# Engineering an antibody Fv against a bacterial ACT domain protein

The target is a bacterial amino acid-binding ACT domain-containing protein.

Target sequence: MKNLAIKLDNKPGALAEMGEVLGNAGVSLEGGGVFVHNNIGVANFLVEDAEKGKKALESYGVEVFAVNEVLIQKLNQEVPGQLGKICRLMEKNNINIITQYSDHDNQLILVVDDYEKGKIVSENWSRGIY

Starting Fv, numbered sequentially along each chain: VH: QVQLVQSGAEVKKPGASVKVSCKASGYTSLIFVINWVRQAPRQGLEWMGMIGFLQGTTRYAQKFKDRVTMTRDTSTSTVYMELSSLRSEDTAVYYCARMDFNGMPYALEYWGQGTLVTVSS VL: DIVMTQTPLSLSVTPGQPASISCRSSESAQDEDGINWLYWYLHKPGQPPQLLIYLASNRDSGVPDRFSGSGSGTDFTLKISRVEAEDVGVYYCMQREGYLLTFGGGTKVEIK

All structures here are computed rather than measured, so every effect on binding is a prediction.

## The heavy-chain loops around Glu17 and Asn24

The first variant carries H:Gly52Thr in CDR-H2 (H: and L: mark the antibody's heavy and light chains; target residues have no prefix). The glycine only grazes Tyr60. The variant is predicted to bind better and becomes the parent, the design on which further substitutions are made. Threonine packs against Tyr60 and hydrogen-bonds to Glu17, although H:Met50 loses its packing on Tyr60 and H:Arg59 its packing on Gly61. A small side chain probably fills space that glycine leaves empty.

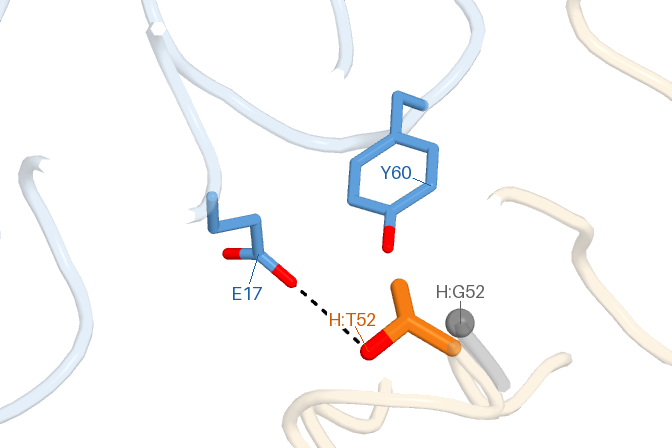
H:Gly52Thr with Glu17 and Tyr60, showing the old residue in gray, the new one in orange and target residues in blue. The close-ups each come from a single predicted structure, whose polar contacts are dashed; the text follows the consensus of the predictions, so the two can differ.

H:Ile31Asn changes a CDR-H1 residue that lies against Glu20, Val21 and Asn24 on a target helix. Predicted affinity decreases sharply, and the parent is kept. The variant cannot be placed on the target with confidence, so its contacts are unknown. Asparagine is similar in size but polar, which suggests that this site depends on nonpolar packing.

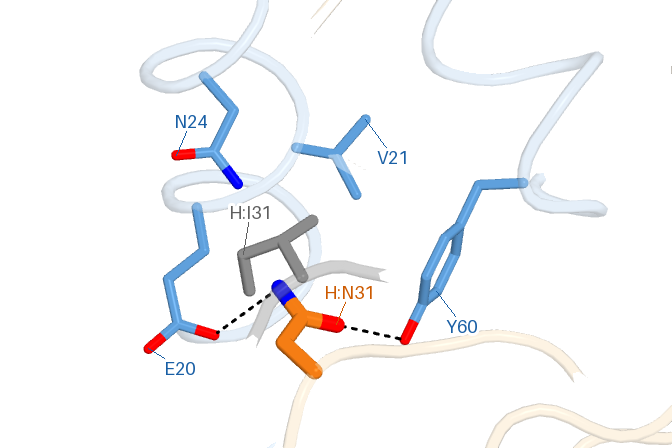
H:Ile31Asn with target residues Glu20, Val21, Asn24 and Tyr60.

In CDR-H3, H:Asn102Gly removes the side chain of a residue in marginal contact with Asn24. The predicted effect is negative, so asparagine stays. Glycine keeps the same faint contact, and L:Arg96 gains packing against Ser59. These contacts do not explain the loss, though glycine may make the loop too flexible.

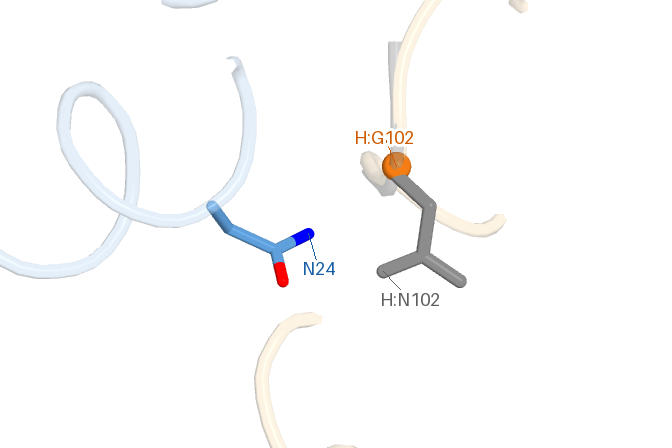
H:Asn102Gly beside target Asn24.

H:Thr57His puts a larger side chain at a CDR-H2 position that just reaches Glu17. This variant is a poorer predicted binder and is set aside. Histidine does form a hydrogen bond to Glu17, but the cost of fitting the ring and stripping water from both partners may outweigh it.

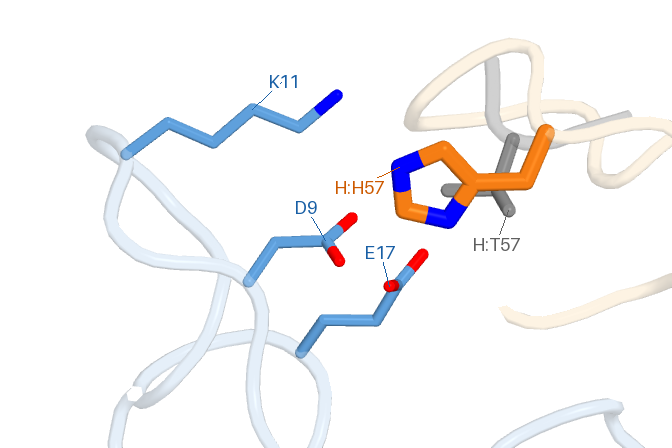
H:Thr57His with target residues Asp9, Lys11 and Glu17.

## The surface from Glu58 to Gly61

L:Tyr99Thr alters a CDR-L3 residue that packs against Gly61 and shares a backbone-to-backbone hydrogen bond with Glu58. The variant is expected to be a weaker binder, and tyrosine is retained. Threonine only skims residues Glu58 to Gly61. Elsewhere, L:Glu32 gains a salt bridge to Lys54, and L:Arg96 packs against Ser59 and bonds to its backbone, apparently without compensating. Glycine leaves its backbone exposed to a flat ring, and that packing may also hold the antibody's main chain in place for the Glu58 bond.

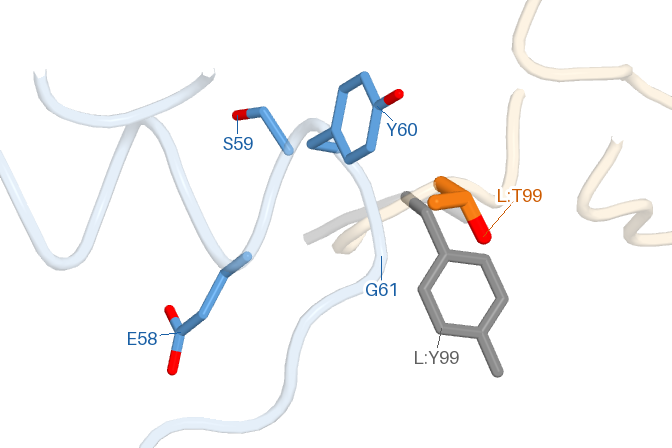
L:Tyr99Thr with target residues Glu58, Ser59, Tyr60 and Gly61.

H:Thr52Leu replaces the threonine that bonds to Glu17 and rests against Tyr60. Predicted affinity decreases, and the parent stands. Leucine keeps the Tyr60 contact but has no hydroxyl to offer Glu17. Its neighbors also shift: H:Leu54 meets Glu17, H:Gln55 trades Gly13 for packing and a backbone hydrogen bond with Lys11, and H:Ile31 loses its packing on Val21 and Asn24. The larger side chain seems to disturb the fit of both loops.

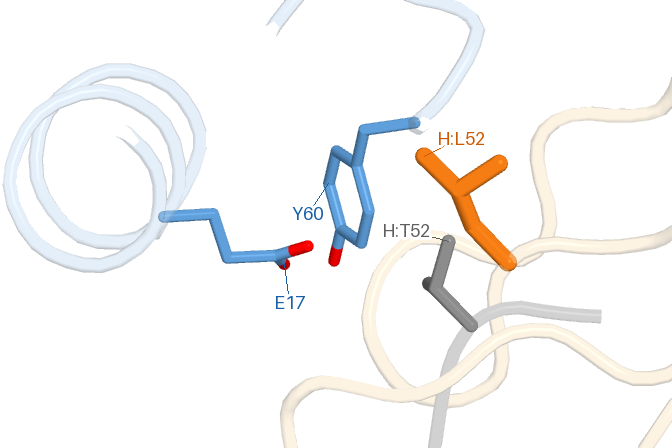
H:Thr52Leu with target Glu17 and Tyr60.

H:Val33Thr exchanges a methyl group for a hydroxyl on a CDR-H1 residue that contacts Tyr60. The predicted effect is positive, and this variant, which also carries H:Thr52, becomes the parent. Threonine preserves the Tyr60 packing, while L:Asp31 now packs against Lys55 and L:Arg96 against Ser59. Lost are the H:Ile31 contact with Asn24, the H:Thr52 bond to Glu17 and the L:Asp33 salt bridge to Lys55. This mixed exchange gives no clear explanation, though the site may suit a more polar residue of the same shape.

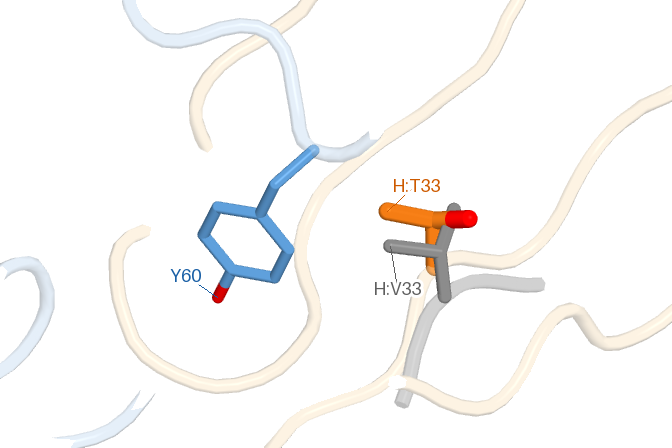
H:Val33Thr beside target Tyr60.

H:Met50Ile changes a CDR-H2 residue that now only brushes Tyr60 and Gly61. The variant is predicted to bind much worse and is dropped. Isoleucine lightly touches Ser59 and Tyr60. The interactions lost with H:Val33Thr return, and L:Asp31 stops packing against Lys55. The contacts do not account for so large an effect; perhaps a branched side chain fits poorly beneath the loops, where flexible methionine can adapt.

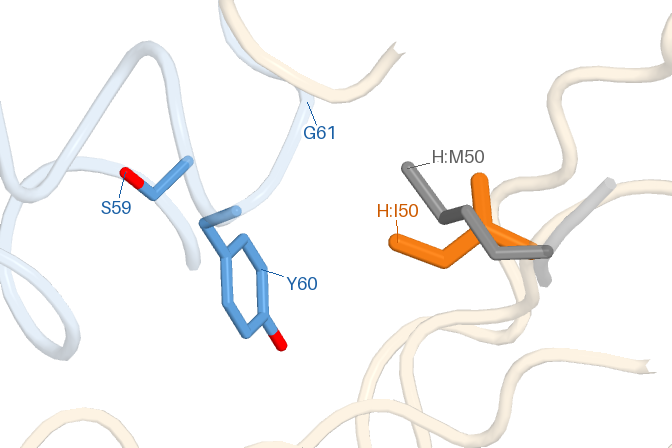
H:Met50Ile with target residues Ser59, Tyr60 and Gly61.

H:Arg59Thr shortens a CDR-H2 side chain that hydrogen-bonds to the backbone of Gly61. The result is a far poorer predicted binder, so arginine remains. Threonine makes no lasting contact with the target. It can donate a hydrogen bond, but is probably too short to span the distance that arginine covers.

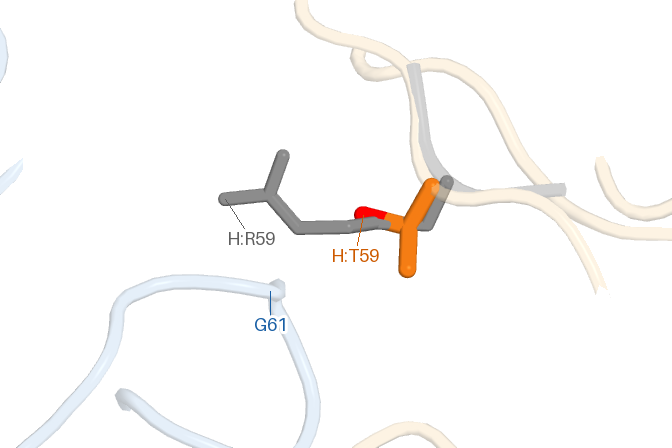
H:Arg59Thr with target Gly61.

H:Phe101Ile replaces a CDR-H3 residue that packs against Ser59 and Tyr60 while its backbone bonds to Asn24. The predicted effect is strongly negative, and the parent is unchanged. No reliable arrangement of the complex emerges. Phenylalanine links two helical stretches of the target, and hydrophobicity alone seems unable to replace its broad, flat ring.

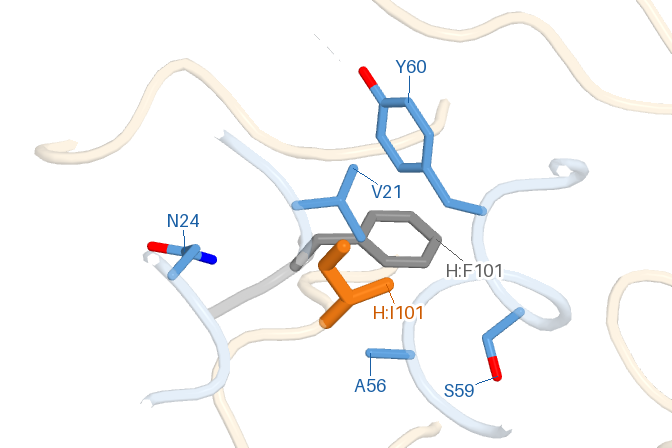
H:Phe101Ile with target residues Val21, Asn24, Ala56, Ser59 and Tyr60.

## The light-chain loops near Lys55

In CDR-L3, L:Arg96Leu removes a charged residue that packs against Ser59 and hydrogen-bonds to it. Predicted affinity increases, and the substitution joins H:Thr33 and H:Thr52 in the parent. Leucine packs against Lys55 and bonds to it through the antibody backbone. A neutral, nonpolar side chain plausibly suits the hydrocarbon stem of lysine better than another positive charge does.

Other changes may contribute. H:Gly103 gains a backbone-to-backbone bond with Asn24, and L:Glu32 no longer sits near the like charge of Glu51. Against this, L:Asp31 loses its packing and salt bridge with Lys55, and L:Asp33 approaches the negatively charged Asp49.

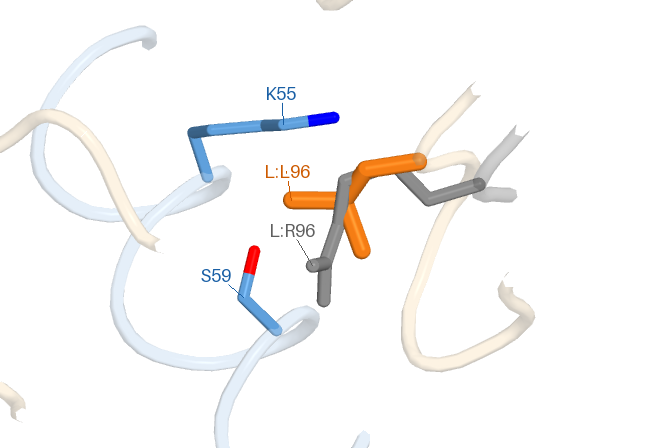
L:Arg96Leu with target Lys55 and Ser59.

L:Ala29Ser adds a hydroxyl to a CDR-L1 residue with no consistent target contact. Predicted affinity is essentially unchanged, and the parent is kept. Serine does not engage the target either, which is probably why this small change makes little difference.

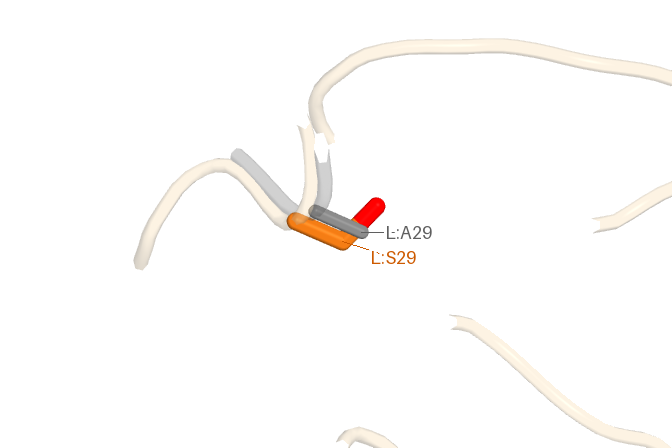
L:Ala29Ser, with no target residue near enough to draw.

## CDR-H3 and CDR-H2

H:Asn102Leu places a nonpolar side chain at the position that brushes Asn24. The variant is predicted to bind about as well as the parent and is not adopted. Leucine touches Asn24 just as lightly. Since leucine is tolerated here, whereas glycine was unfavorable in an earlier parent, the loop may need the restraint of a side chain more than the chemistry of an amide.

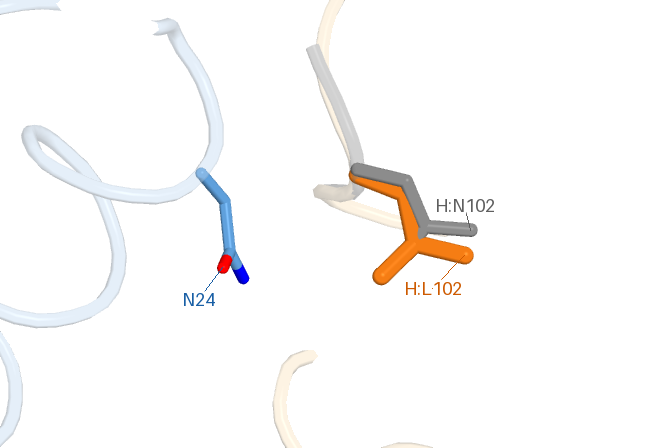
H:Asn102Leu beside target Asn24.

H:Phe101Val puts a small branched residue in place of the ring on Ser59 and Tyr60, at the position whose backbone bonds to Asn24. The variant is expected to be a much weaker binder and is discarded. As with isoleucine, its placement on the target is uncertain. Together, the two results suggest that branched aliphatic side chains cannot fill this site.

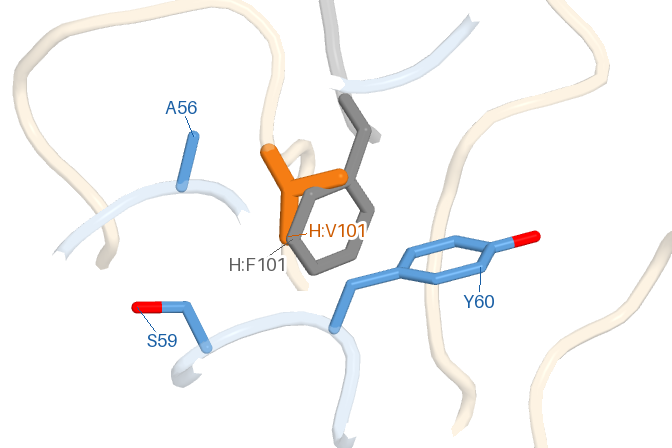
H:Phe101Val with target residues Ala56, Ser59 and Tyr60.

H:Gln55Leu changes a CDR-H2 residue that hydrogen-bonds to the Pro12 backbone and lies against Gly13 and Glu17. The predicted effect is neutral, and glutamine stays. Leucine gives up the bond but packs along Lys11, Gly13, Ala14 and Glu17. The broader nonpolar contact appears to offset the lost polar one.

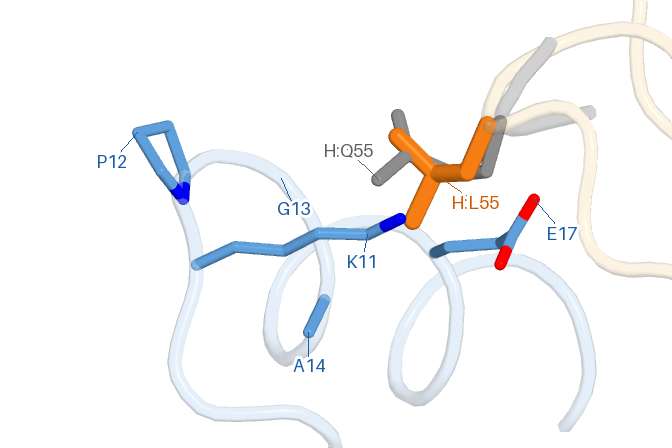
H:Gln55Leu with target residues Lys11, Pro12, Gly13, Ala14 and Glu17.

H:Met104Glu introduces a negative charge at a CDR-H3 position without a stable target contact. Predicted binding is about the same, so the substitution is not carried forward. Glutamate also stays clear of the target, and its charge probably remains in water.

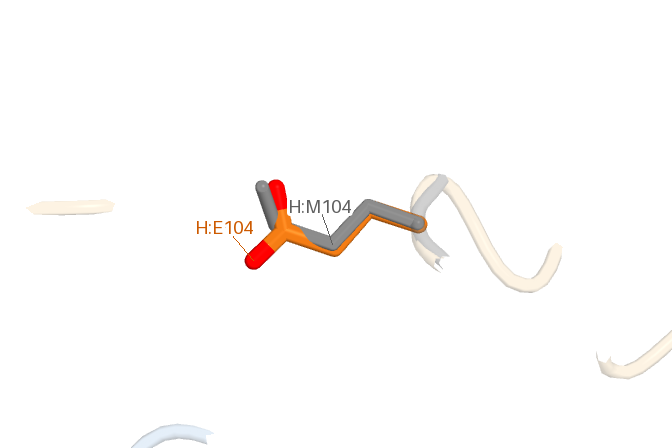
H:Met104Glu, with no target residue close enough to show.

H:Thr52Leu is now made in the parent carrying H:Thr33 and L:Leu96, where H:Thr52 packs against Tyr60 but no longer bonds to Glu17. The variant is again predicted to bind worse, and threonine is kept. Leucine maintains the Tyr60 contact, H:Leu54 meets Glu17, and H:Gln55 gains a bond to Glu17 while leaving Gly13. Because there is no threonine bond to Glu17 to lose this time, size or shape is the likelier explanation in both parents.

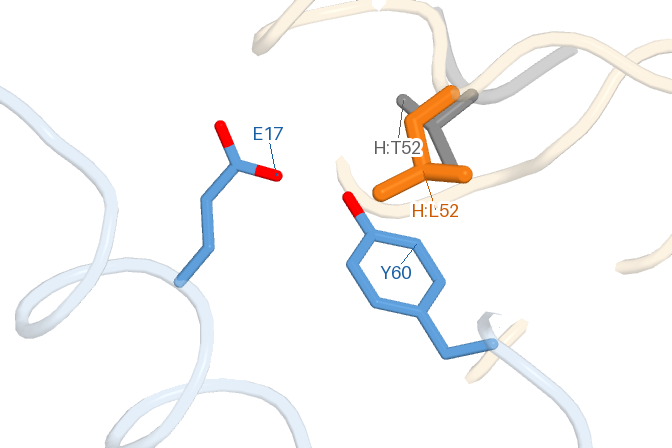
H:Thr52Leu in the later parent, with target Glu17 and Tyr60.

## The interface as a whole

The best design of the series combines H:Gly52Thr, H:Val33Thr and L:Arg96Leu. It is predicted to bind far better than the starting Fv, and its interface is modeled with confidence.

Final sequence: VH: QVQLVQSGAEVKKPGASVKVSCKASGYTSLIFTINWVRQAPRQGLEWMGMITFLQGTTRYAQKFKDRVTMTRDTSTSTVYMELSSLRSEDTAVYYCARMDFNGMPYALEYWGQGTLVTVSS VL: DIVMTQTPLSLSVTPGQPASISCRSSESAQDEDGINWLYWYLHKPGQPPQLLIYLASNRDSGVPDRFSGSGSGTDFTLKISRVEAEDVGVYYCMQLEGYLLTFGGGTKVEIK

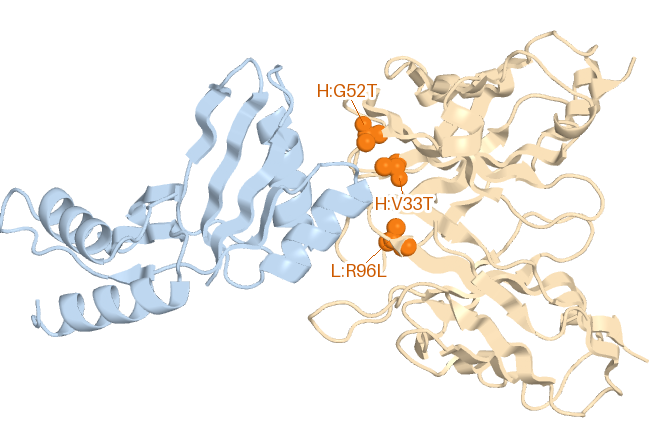
The final complex, with the target in pale blue, the Fv in pale orange and the side chains that differ from the start as orange spheres.

The predictions favor a binder that closely surrounds Tyr60 and its neighbors. That means an aromatic ring at H:101, a nonpolar side chain such as isoleucine at H:31, and compact threonines at H:33 and H:52. The nearby target backbone is best met by a long hydrogen-bond donor, H:Arg59, and by L:Tyr99. At Lys55, the predictions prefer leucine to arginine at L:96. L:Trp37 also packs against Lys55, and H:Tyr106 covers Ala56 and Ser59, though neither is tested by substitution.

The changes to avoid are branched aliphatic residues at H:101, asparagine at H:31, isoleucine in place of H:Met50 and threonine at H:59, all of which carry large predicted penalties. Glycine or leucine at H:52, histidine at H:57, glycine at H:102 and threonine at L:99 are also disfavored. There is more freedom at L:29 and H:104, which make no steady contact with the target, and at H:55 and H:102, where leucine leaves predicted affinity about the same.